# Antibody replacements against a DUF2384 domain-containing protein

The target is a DUF2384 domain-containing protein from Nevskiales.

Target sequence: MMQLKDDSRPATISPVKFASALDYQLQDFAALAHVHRNTVRNNPNSPDLQRFMRDSVRVLQAAADLRGSVGDALFWFRNHPIRDFDRKTADLLVSEGKTDAVLGYLDSLEAGATG

Starting antibody Fv, numbered sequentially along its heavy (H:) and light (L:) chains: VH: EVQLQESGPSLVKPSQTLSLTCSVTGDSRSIYVWSWIRKFPGNKLEYMGYINSDGNTYYHPSLKSRISITRDTSKNQYYLQLNSVTTEDTATYYCASAGRRVWGAGTTVTVSS VL: DIVLTQSPATLSVTPGDSVSLSCRASQSVIGLLHWYQQKSHESPRLLIKYADYLISGIPSRFSGSGSGTDFTLSINSVETEDFGMYFCQQNDEFPYTFGGGTKLEIK

Folding the sequences together gives this model.
């Protein structure tokens, strides 16, 4: 997994590194995390912001395990409409609190539930 | 459902090459990364390395000079070679999906004269 | 390499007891920490991914918690089928590593 940890607080995720890896604009990132854009700048340890980023990293790692590339997982997370979830992208589903549903979907693909 | 089965010799002499095959059955179209993991006597597990969908390999640094992971996608098989084995390579060898949700049954290899 | 230290090495309990198994990482793995069970003569079985995501088909008496460096696997009301080895594993940073294991055995 690419390095997303905050250099000064390694138990947390850096919003700057996270947004850069996913190529988010500040407004879109803040909306997905359900925080004001000022929170992203001024309170990187916000519980809501950290929850969104931690859940996103879990989904990203699961996707990277299947796809074999962190780059492909990043593109998929932000851009790929998932048919079983009303064509929503994974980042939107995480924003909606459906992280476990996305993880279950990815787990079912790995376990061969569809085959 | 996806199933994995390891095959190969159970006894290998020191200095020889250990060669194992992982055969994959079931619908594995959504799984692009395959790994080899071994368990030593004494219950110590080691993640040996993996091969991804574009054929790139990533190896544990301690094995990098001796290990090769390859594949034949037409046979849906994945291979481990470990050169110049010693008795310290005695272990049970597993293949697994990268998410480690699916594991083979494991094959025990003893390295002995 | 990230070292995962599991404690205790052996845990002797009576069926029905509730237990907690510890895994400590030498540096933060955020929450990319997974738990496996391995019984004698079987392959490892994935129980929990990402610290707290229970794998489908695993009994609800298993749960996980933790983030950063300190992680716990909990088993409420141990059953006789639960005895065996338990391993934690991280995939935050390559090489991916396993803990040394905790043996859960009948008292």
């Amino acid at each position: 997994m690419m390095q997303l940890k905050d250099d000064s607080r390694p138990a947390t995720i850096s919003p700057v590194k996270f947004a850069s890896a996913l190529d988010y604009q500040l407004q879109d990132f803040a909306a997905l995390a359900h925080v004001h854009r000022n929170t992203v700048r001024n309170n990187p340890n916000s519980p809501d912001l950290q929850r969104f980023m931690r859940d996103s990293v879990r989904v990203l790692q699961a996707a990277a395990d299947l796809r074999g590339s962190v780059g492909d997982a990043l593109f998929w997370f932000r851009n790929h409409p998932i048919r079983d979830f009303d064509r929503k992208t994974a980042d939107l589903l995480v924003s909606e609190g459906k992280t476990d549903a996305v993880l279950g979907y990815l787990d079912s693909l790995e376990a061969g539930a569809t085959g | 459902e996806v199933q994995l089965q390891e095959s190969g010799p159970s006894l290998v002499k020191p200095s020889q090459t250990l060669s194992l095959t992982c055969s994959v059955t079931g619908d594995s179209r959504s799984i692009y990364v395959w790994s080899w993991i071994r368990k030593f006597p004494g219950n110590k597990l080691e993640y040996m390395g993996y091969i991804n969908s574009d054929g790139n390999t990533y190896y544990h640094p301690s094995l990098k000079s001796r290990i090769s992971i390859t594949r034949d996608t037409s046979k849906n098989q994945y291979y481990l070679q470990l050169n110049s084995v010693t008795t310290e390579d005695t272990a049970t060898y597993y293949c697994a999906s990268a998410g480690r949700r699916v594991w083979g049954a494991g094959t025990t290899v003893t390295v002995s004269s | 390499d990230i070292v995962l230290t599991q404690s205790p090495a052996t845990l002797s309990v009576t069926p029905g007891d509730s237990v907690s198994l510890s895994c400590r990482a030498s540096q933060s793995v955020i929450g990319l920490l997974h738990w496996y069970q391995q019984k004698s003569h079987e392959s490892p079985r994935l129980l929990i991914k990402y610290a707290d995501y229970l794998i489908s088909g695993i009994p609800s008496r298993f749960s996980g918690s933790g983030s950063g460096t300190d992680f716990t696997l909990s088993i409420n009301s141990v059953e006789t089928e639960d005895f065996g080895m338990y391993f934690c594993q991280q995939n935050d940073e390559f090489p991916y590593t396993f803990g040394g294991g905790t043996k859960l055995e009948i008292k």

All structures and binding outcomes here are computed rather than measured.

## Round 1: H:Y32M

The predicted annotation for H:Y32M is roughly affinity-neutral, and the starting design stays. In CDR-H1, H:Tyr32 rests against target Leu66 and Arg67 (target residues carry no prefix). Methionine gives up this packing but keeps a backbone-to-backbone hydrogen bond with Leu66, suggesting that the ring is dispensable.

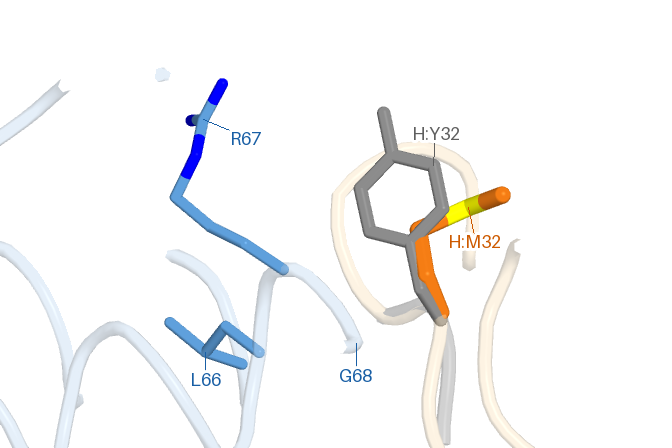
H:Y32M near Leu66, Arg67 and Gly68, with the old side chain gray, the new one orange and target residues blue. Only one of the repeated predictions is pictured each time, with dashes for its possible hydrogen bonds; only those that persist from model to model count as bonds in the text.

## Round 2: H:G99N

Introduced into the best design so far, H:G99N produces a large predicted loss in binding and is dropped. The backbone of H:Gly99, in CDR-H3, hydrogen-bonds to Glu110. With asparagine, the complex cannot be modelled reliably. The loop may need glycine's small size or conformational freedom.

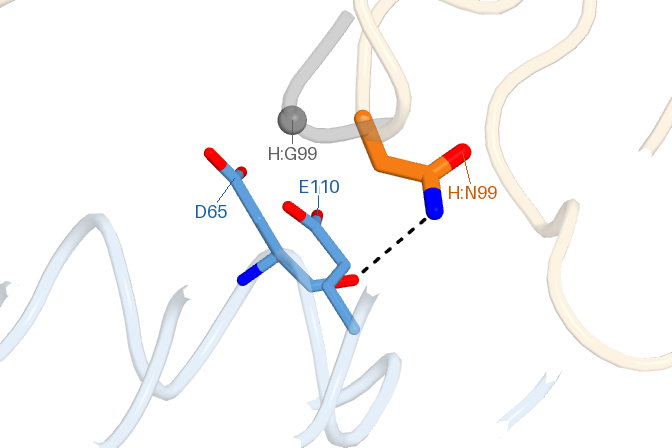
H:G99N with target Asp65 and Glu110.

## Round 3: H:R100G

As for H:R100G, the binder is predicted to bind better, and the replacement is kept. This CDR-H3 position loses its salt bridge with Asp65 but retains its backbone hydrogen bond to Glu110. Framework residue L:Lys49 switches its own salt bridge from Glu110 to Asp65. Both acidic groups thus remain partnered, perhaps with less crowding of positive side chains.

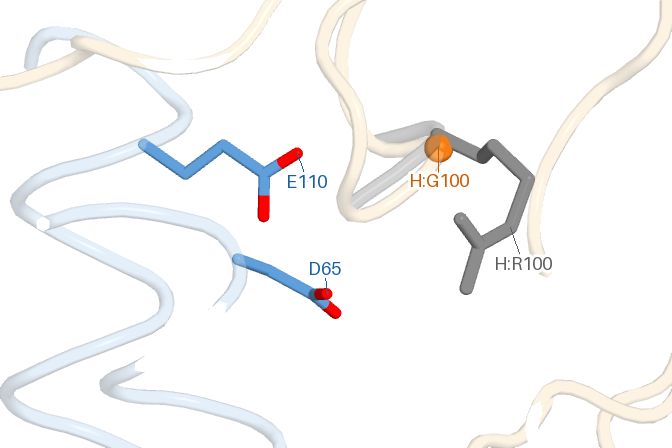
H:R100G with target Asp65 and Glu110.

## Round 4: H:R101I and L:Y53I

Together, H:R101I and L:Y53I are predicted to be strongly affinity-reducing, and neither is kept. In CDR-H3, isoleucine preserves the packing of H:Arg101 against Asp107, Glu110 and Ala111 and its backbone bond to Glu110, but cannot form its salt bridge with Asp107.

In CDR-L2, L:Tyr53 lies against Asp100 and Leu103 and hydrogen-bonds to the Gly104 backbone, whereas isoleucine reaches only Leu103. The L:Lys49 bridge to Asp65 also disappears. Lost polar pairing is a plausible cause, though the replacements' shares cannot be separated.

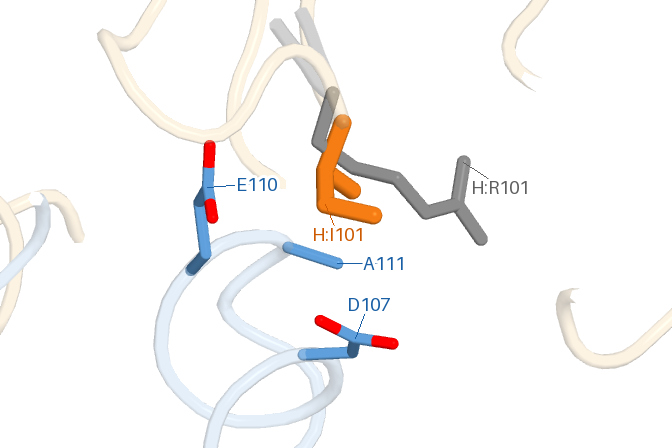
H:R101I with target Asp107, Glu110 and Ala111.

## Round 5: L:Y53H

Placed in the best design so far, L:Y53H sharply weakens modelled binding and is discarded. Histidine still touches Leu103 but loses Asp100 and Gly104. It hydrogen-bonds instead to Asp107, while H:Arg101 loses its packing and salt bridge there. The new bond appears to come at the expense of more valuable contacts.

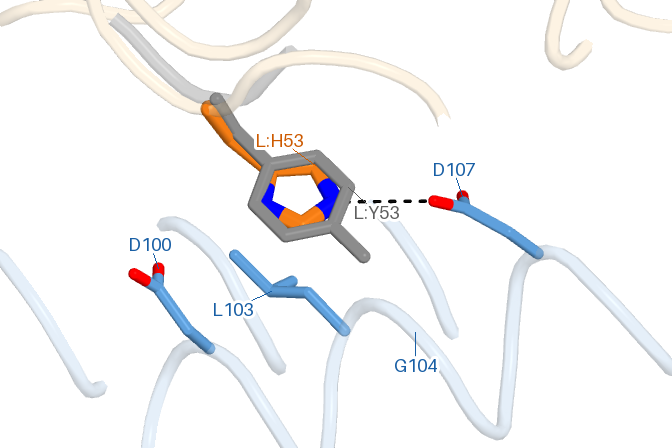
L:Y53H with target Asp100, Leu103, Gly104 and Asp107.

## Round 6: H:V33Y and L:N91V

With H:V33Y and L:N91V, the binder is expected to bind far worse, so both are dropped. H:Val33 in CDR-H1 fits against Asp65 and Gly68, and L:Asn91 in CDR-L3 against Gln61. The variant has no dependable binding geometry. Tyrosine may be too bulky, or valine a poor neighbour for a polar amide, but neither is tested alone.

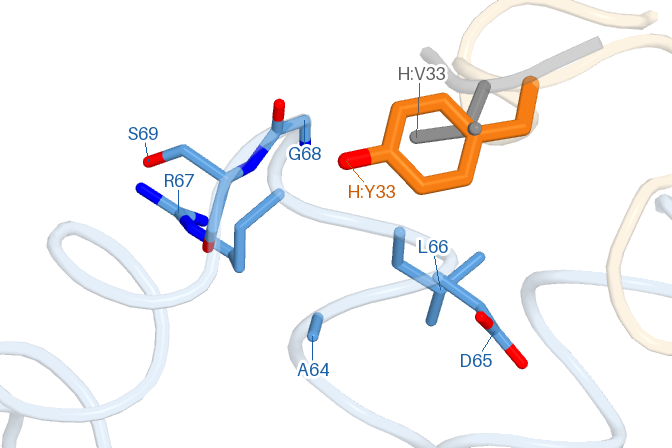
H:V33Y beside the target stretch from Ala64 to Ser69.

## Round 7: H:S97T and L:L32Y

The computed annotation for H:S97T with L:L32Y is strongly affinity-reducing, and the pair is set aside. H:Ser97 in CDR-H3 touches and hydrogen-bonds to Glu110, while L:Leu32 in CDR-L1 nestles against Val57 and Gln61. Both replacements add bulk and could crowd these sites, although the variant's placement is too uncertain to tell.

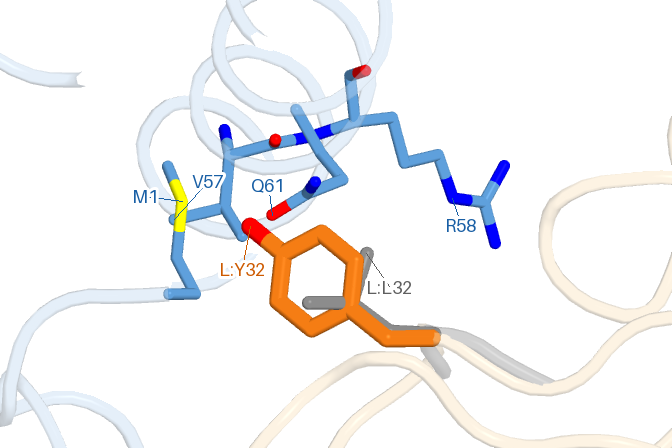
L:L32Y, laid onto the earlier design's pose, with target Met1, Val57, Arg58 and Gln61.

## Round 8: H:N52R and L:S56K

Added to the best design so far, H:N52R and L:S56K cause a large predicted loss in binding and are not retained. In CDR-H2, arginine keeps the packing and hydrogen bond that H:Asn52 makes at the Gly68 backbone, and also reaches Ser69. In CDR-L2, lysine only grazes Asp107, as serine does. These contacts do not explain the loss.

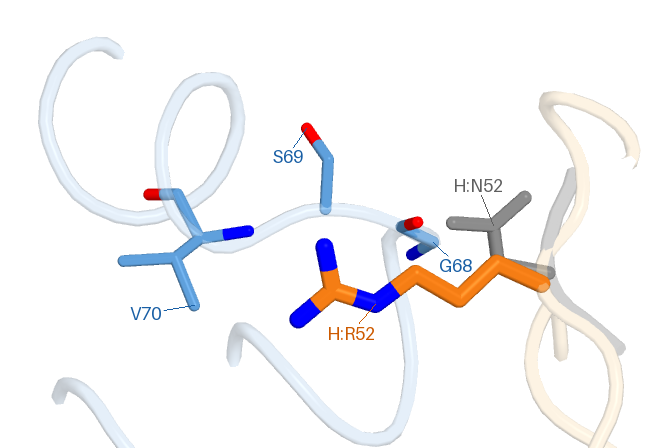
H:N52R with target Gly68, Ser69 and Val70.

## Round 9: L:Y53M

As for L:Y53M, predicted binding ends up far worse, and tyrosine stays. Methionine retains only the Leu103 contact. Elsewhere, L:Ile30 gains contact with Arg54, but L:Ser28 releases Pro10 and L:Lys49 loses Asp65. Isoleucine, histidine and methionine all miss Asp100 and Gly104, suggesting that tyrosine's long ring and terminal hydroxyl suit this site.

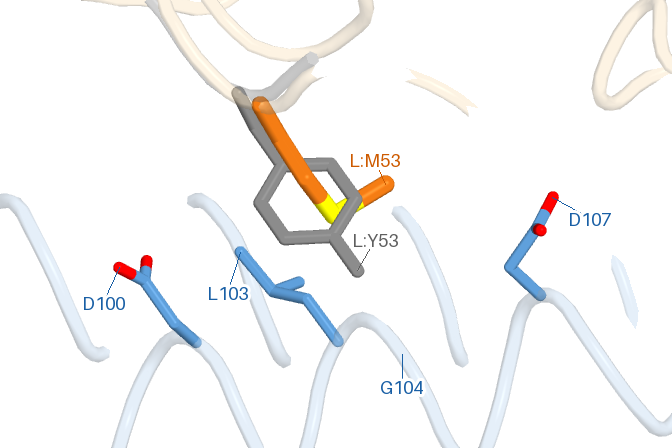
L:Y53M with target Asp100, Leu103, Gly104 and Asp107.

## Round 10: H:S30T

H:S30T is predicted to be about affinity-neutral and is not carried forward. H:Ser30 in CDR-H1 touches Leu109. Threonine keeps that contact and adds a hydrogen bond to the Leu109 backbone. Such a bond may do little more than replace one made with water.

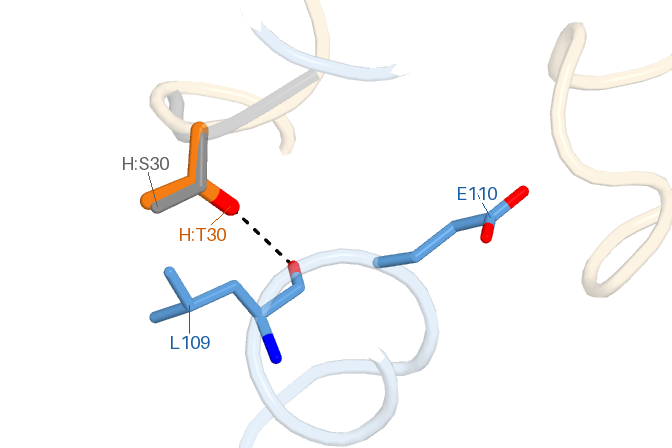
H:S30T with target Leu109 and Glu110.

## Round 11: L:Y50F

Introduced into the best design so far, L:Y50F produces a predicted gain in binding and is adopted. The CDR-L2 ring stays seated among Arg58, Gln61, Ala62 and Leu103, losing only the hydrogen bond to the Ala62 backbone. The hydroxyl may cost more to strip of water than that bond repays, leaving packing as the useful contribution.

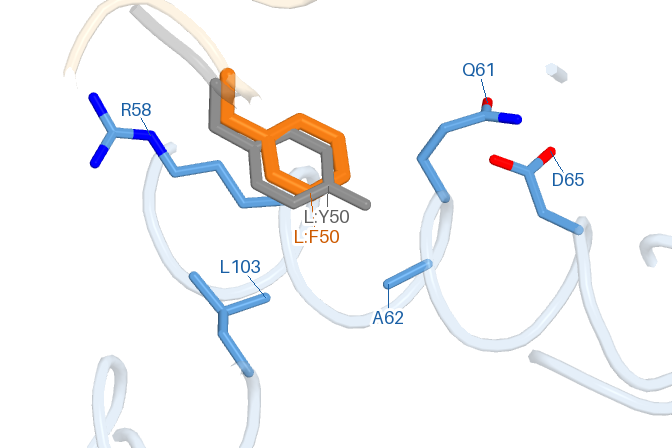
L:Y50F with target Arg58, Gln61, Ala62, Asp65 and Leu103.

## Round 12: H:S97A

With H:S97A, the binder is expected to bind far worse, and serine remains. Alanine lacks the hydroxyl that bonds to Glu110 and makes no lasting target contact. The binder shifts, and CDR-H1 loses its packing against Leu109 and Glu110 and its backbone bond with Leu66.

Serine therefore seems to hold neighbouring loops in position. Threonine retains a hydroxyl, yet belongs to a poorly scoring pair in round 7, so size may matter too.

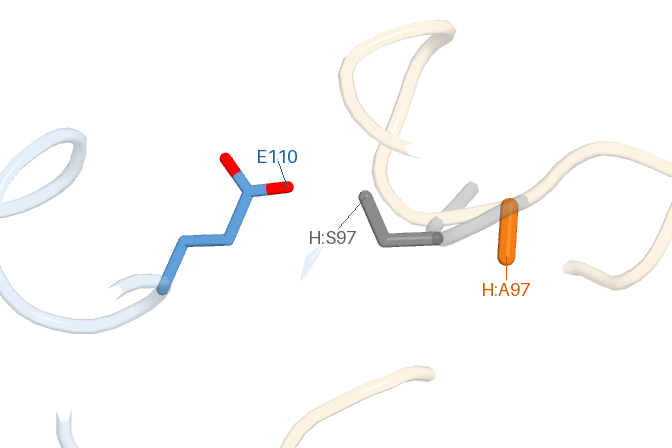
H:S97A with target Glu110.

## Round 13: H:S30H and H:Y32N

The predicted annotation for H:S30H with H:Y32N is affinity-enhancing, and both join the best design so far. Histidine touches Leu109 as serine does. Asparagine gives up tyrosine's packing against Leu66 but keeps the Arg67 contact and the backbone-to-backbone bond, and its side chain adds a hydrogen bond to the Leu66 backbone.

A compact amide plausibly suits this exposed main chain better than tyrosine or methionine does. The gain nevertheless belongs to the pair, since neither replacement is isolated.

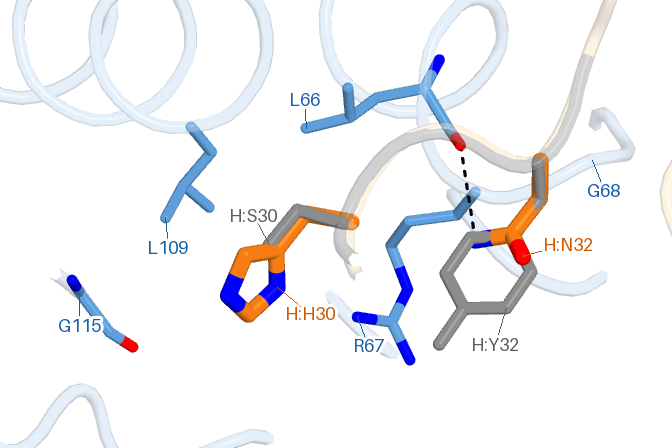
H:Y32N and H:S30H with target Leu66, Arg67, Gly68, Leu109 and Gly115.

## Round 14: L:F50S and L:I55A

Made in the best design so far, L:F50S and L:I55A greatly reduce computed binding and are discarded. Serine touches Arg58 and bonds to it through its backbone, but abandons Gln61, Ala62 and Leu103. Alanine, also in CDR-L2, only skims Asp107, like isoleucine before it.

L:Leu32 gains contact with Arg58 and L:Ser56 bonds to Asp107, but L:Ser28 loses Pro10 and L:Asp52 lies near the like-charged Asp100. Removing the ring is the likelier cause, though the pairing leaves this unproven.

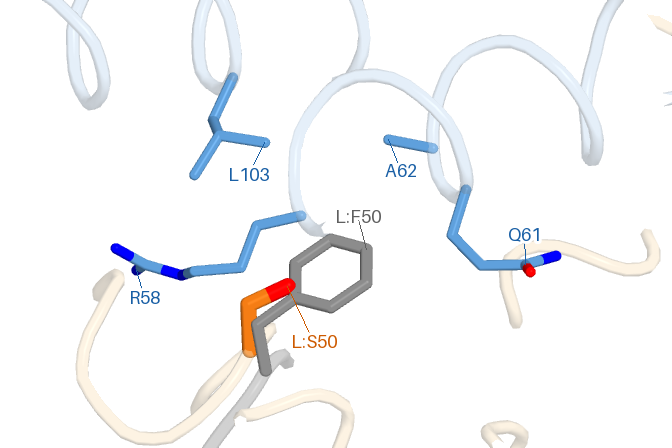
L:F50S with target Arg58, Gln61, Ala62 and Leu103.

## Round 15: H:I31Y

As for H:I31Y, the binder is predicted to bind far worse, and isoleucine stays. In CDR-H1, tyrosine keeps the packing against Glu110 and adds a hydrogen bond to its backbone, while L:Ser56 gains bonds to Asp107. However, H:Ser97 loses its bond to Glu110, H:Asn32 leaves Arg67 and H:Val33 leaves Asp65. The larger ring appears to disturb the surrounding network, including the serine bond lost in round 12.

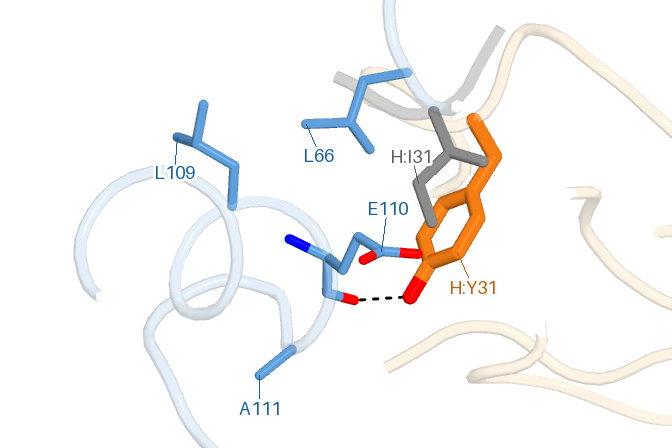
H:I31Y with target Leu66, Leu109, Glu110 and Ala111.

## The final design

The best design overall comes from round 13 and carries H:S30H, H:Y32N, H:R100G and L:Y50F. Its predicted binding is far better than that of the start, and its interface is modelled with confidence.

Final sequence: VH: EVQLQESGPSLVKPSQTLSLTCSVTGDSRHINVWSWIRKFPGNKLEYMGYINSDGNTYYHPSLKSRISITRDTSKNQYYLQLNSVTTEDTATYYCASAGGRVWGAGTTVTVSS VL: DIVLTQSPATLSVTPGDSVSLSCRASQSVIGLLHWYQQKSHESPRLLIKFADYLISGIPSRFSGSGSGTDFTLSINSVETEDFGMYFCQQNDEFPYTFGGGTKLEIK

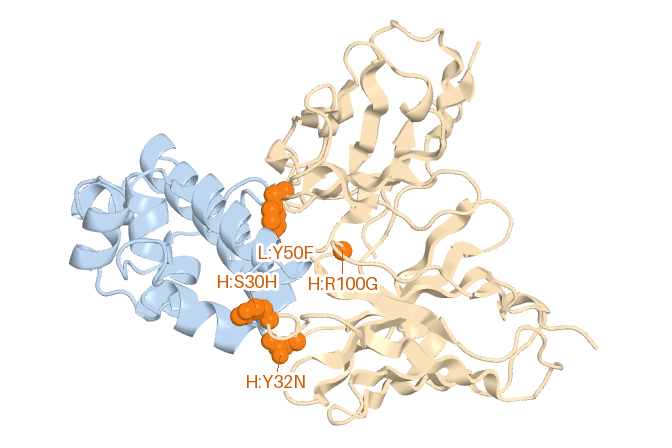
The whole final complex, with the target pale blue, the binder pale orange and side chains that differ from the start as orange spheres.

## What the target wants from a binder

Around Glu110, the predictions favor a compact CDR-H3, with the hydroxyl of H:Ser97 and the backbones of H:Gly99, H:Gly100 and H:Arg101 supplying hydrogen bonds. Positive side chains meet the neighbouring acids: H:Arg101 pairs with Asp107 and L:Lys49 with Asp65.

In CDR-L2, they favor a plain aromatic ring at L:50, among Arg58, Gln61, Ala62 and Leu103, and a tyrosine at L:53 that reaches Asp100 and Gly104. In CDR-H1, they favor H:His30 together with H:Asn32, whose small polar side chain meets the Leu66 backbone. The final model also pairs L:Asp52 with Arg58, and L:Asp92 and L:Glu93 with Lys5, although no round tests these positions.

The predictions argue against a large ring at H:31, asparagine at H:99, removing the H:97 hydroxyl and replacing L:Tyr53. Added bulk at H:33, H:52 or L:32 is suspect, but is tested only in pairs. A new hydrogen bond is best judged by what it displaces, since modelled binding repeatedly falls when it comes at the cost of established contacts.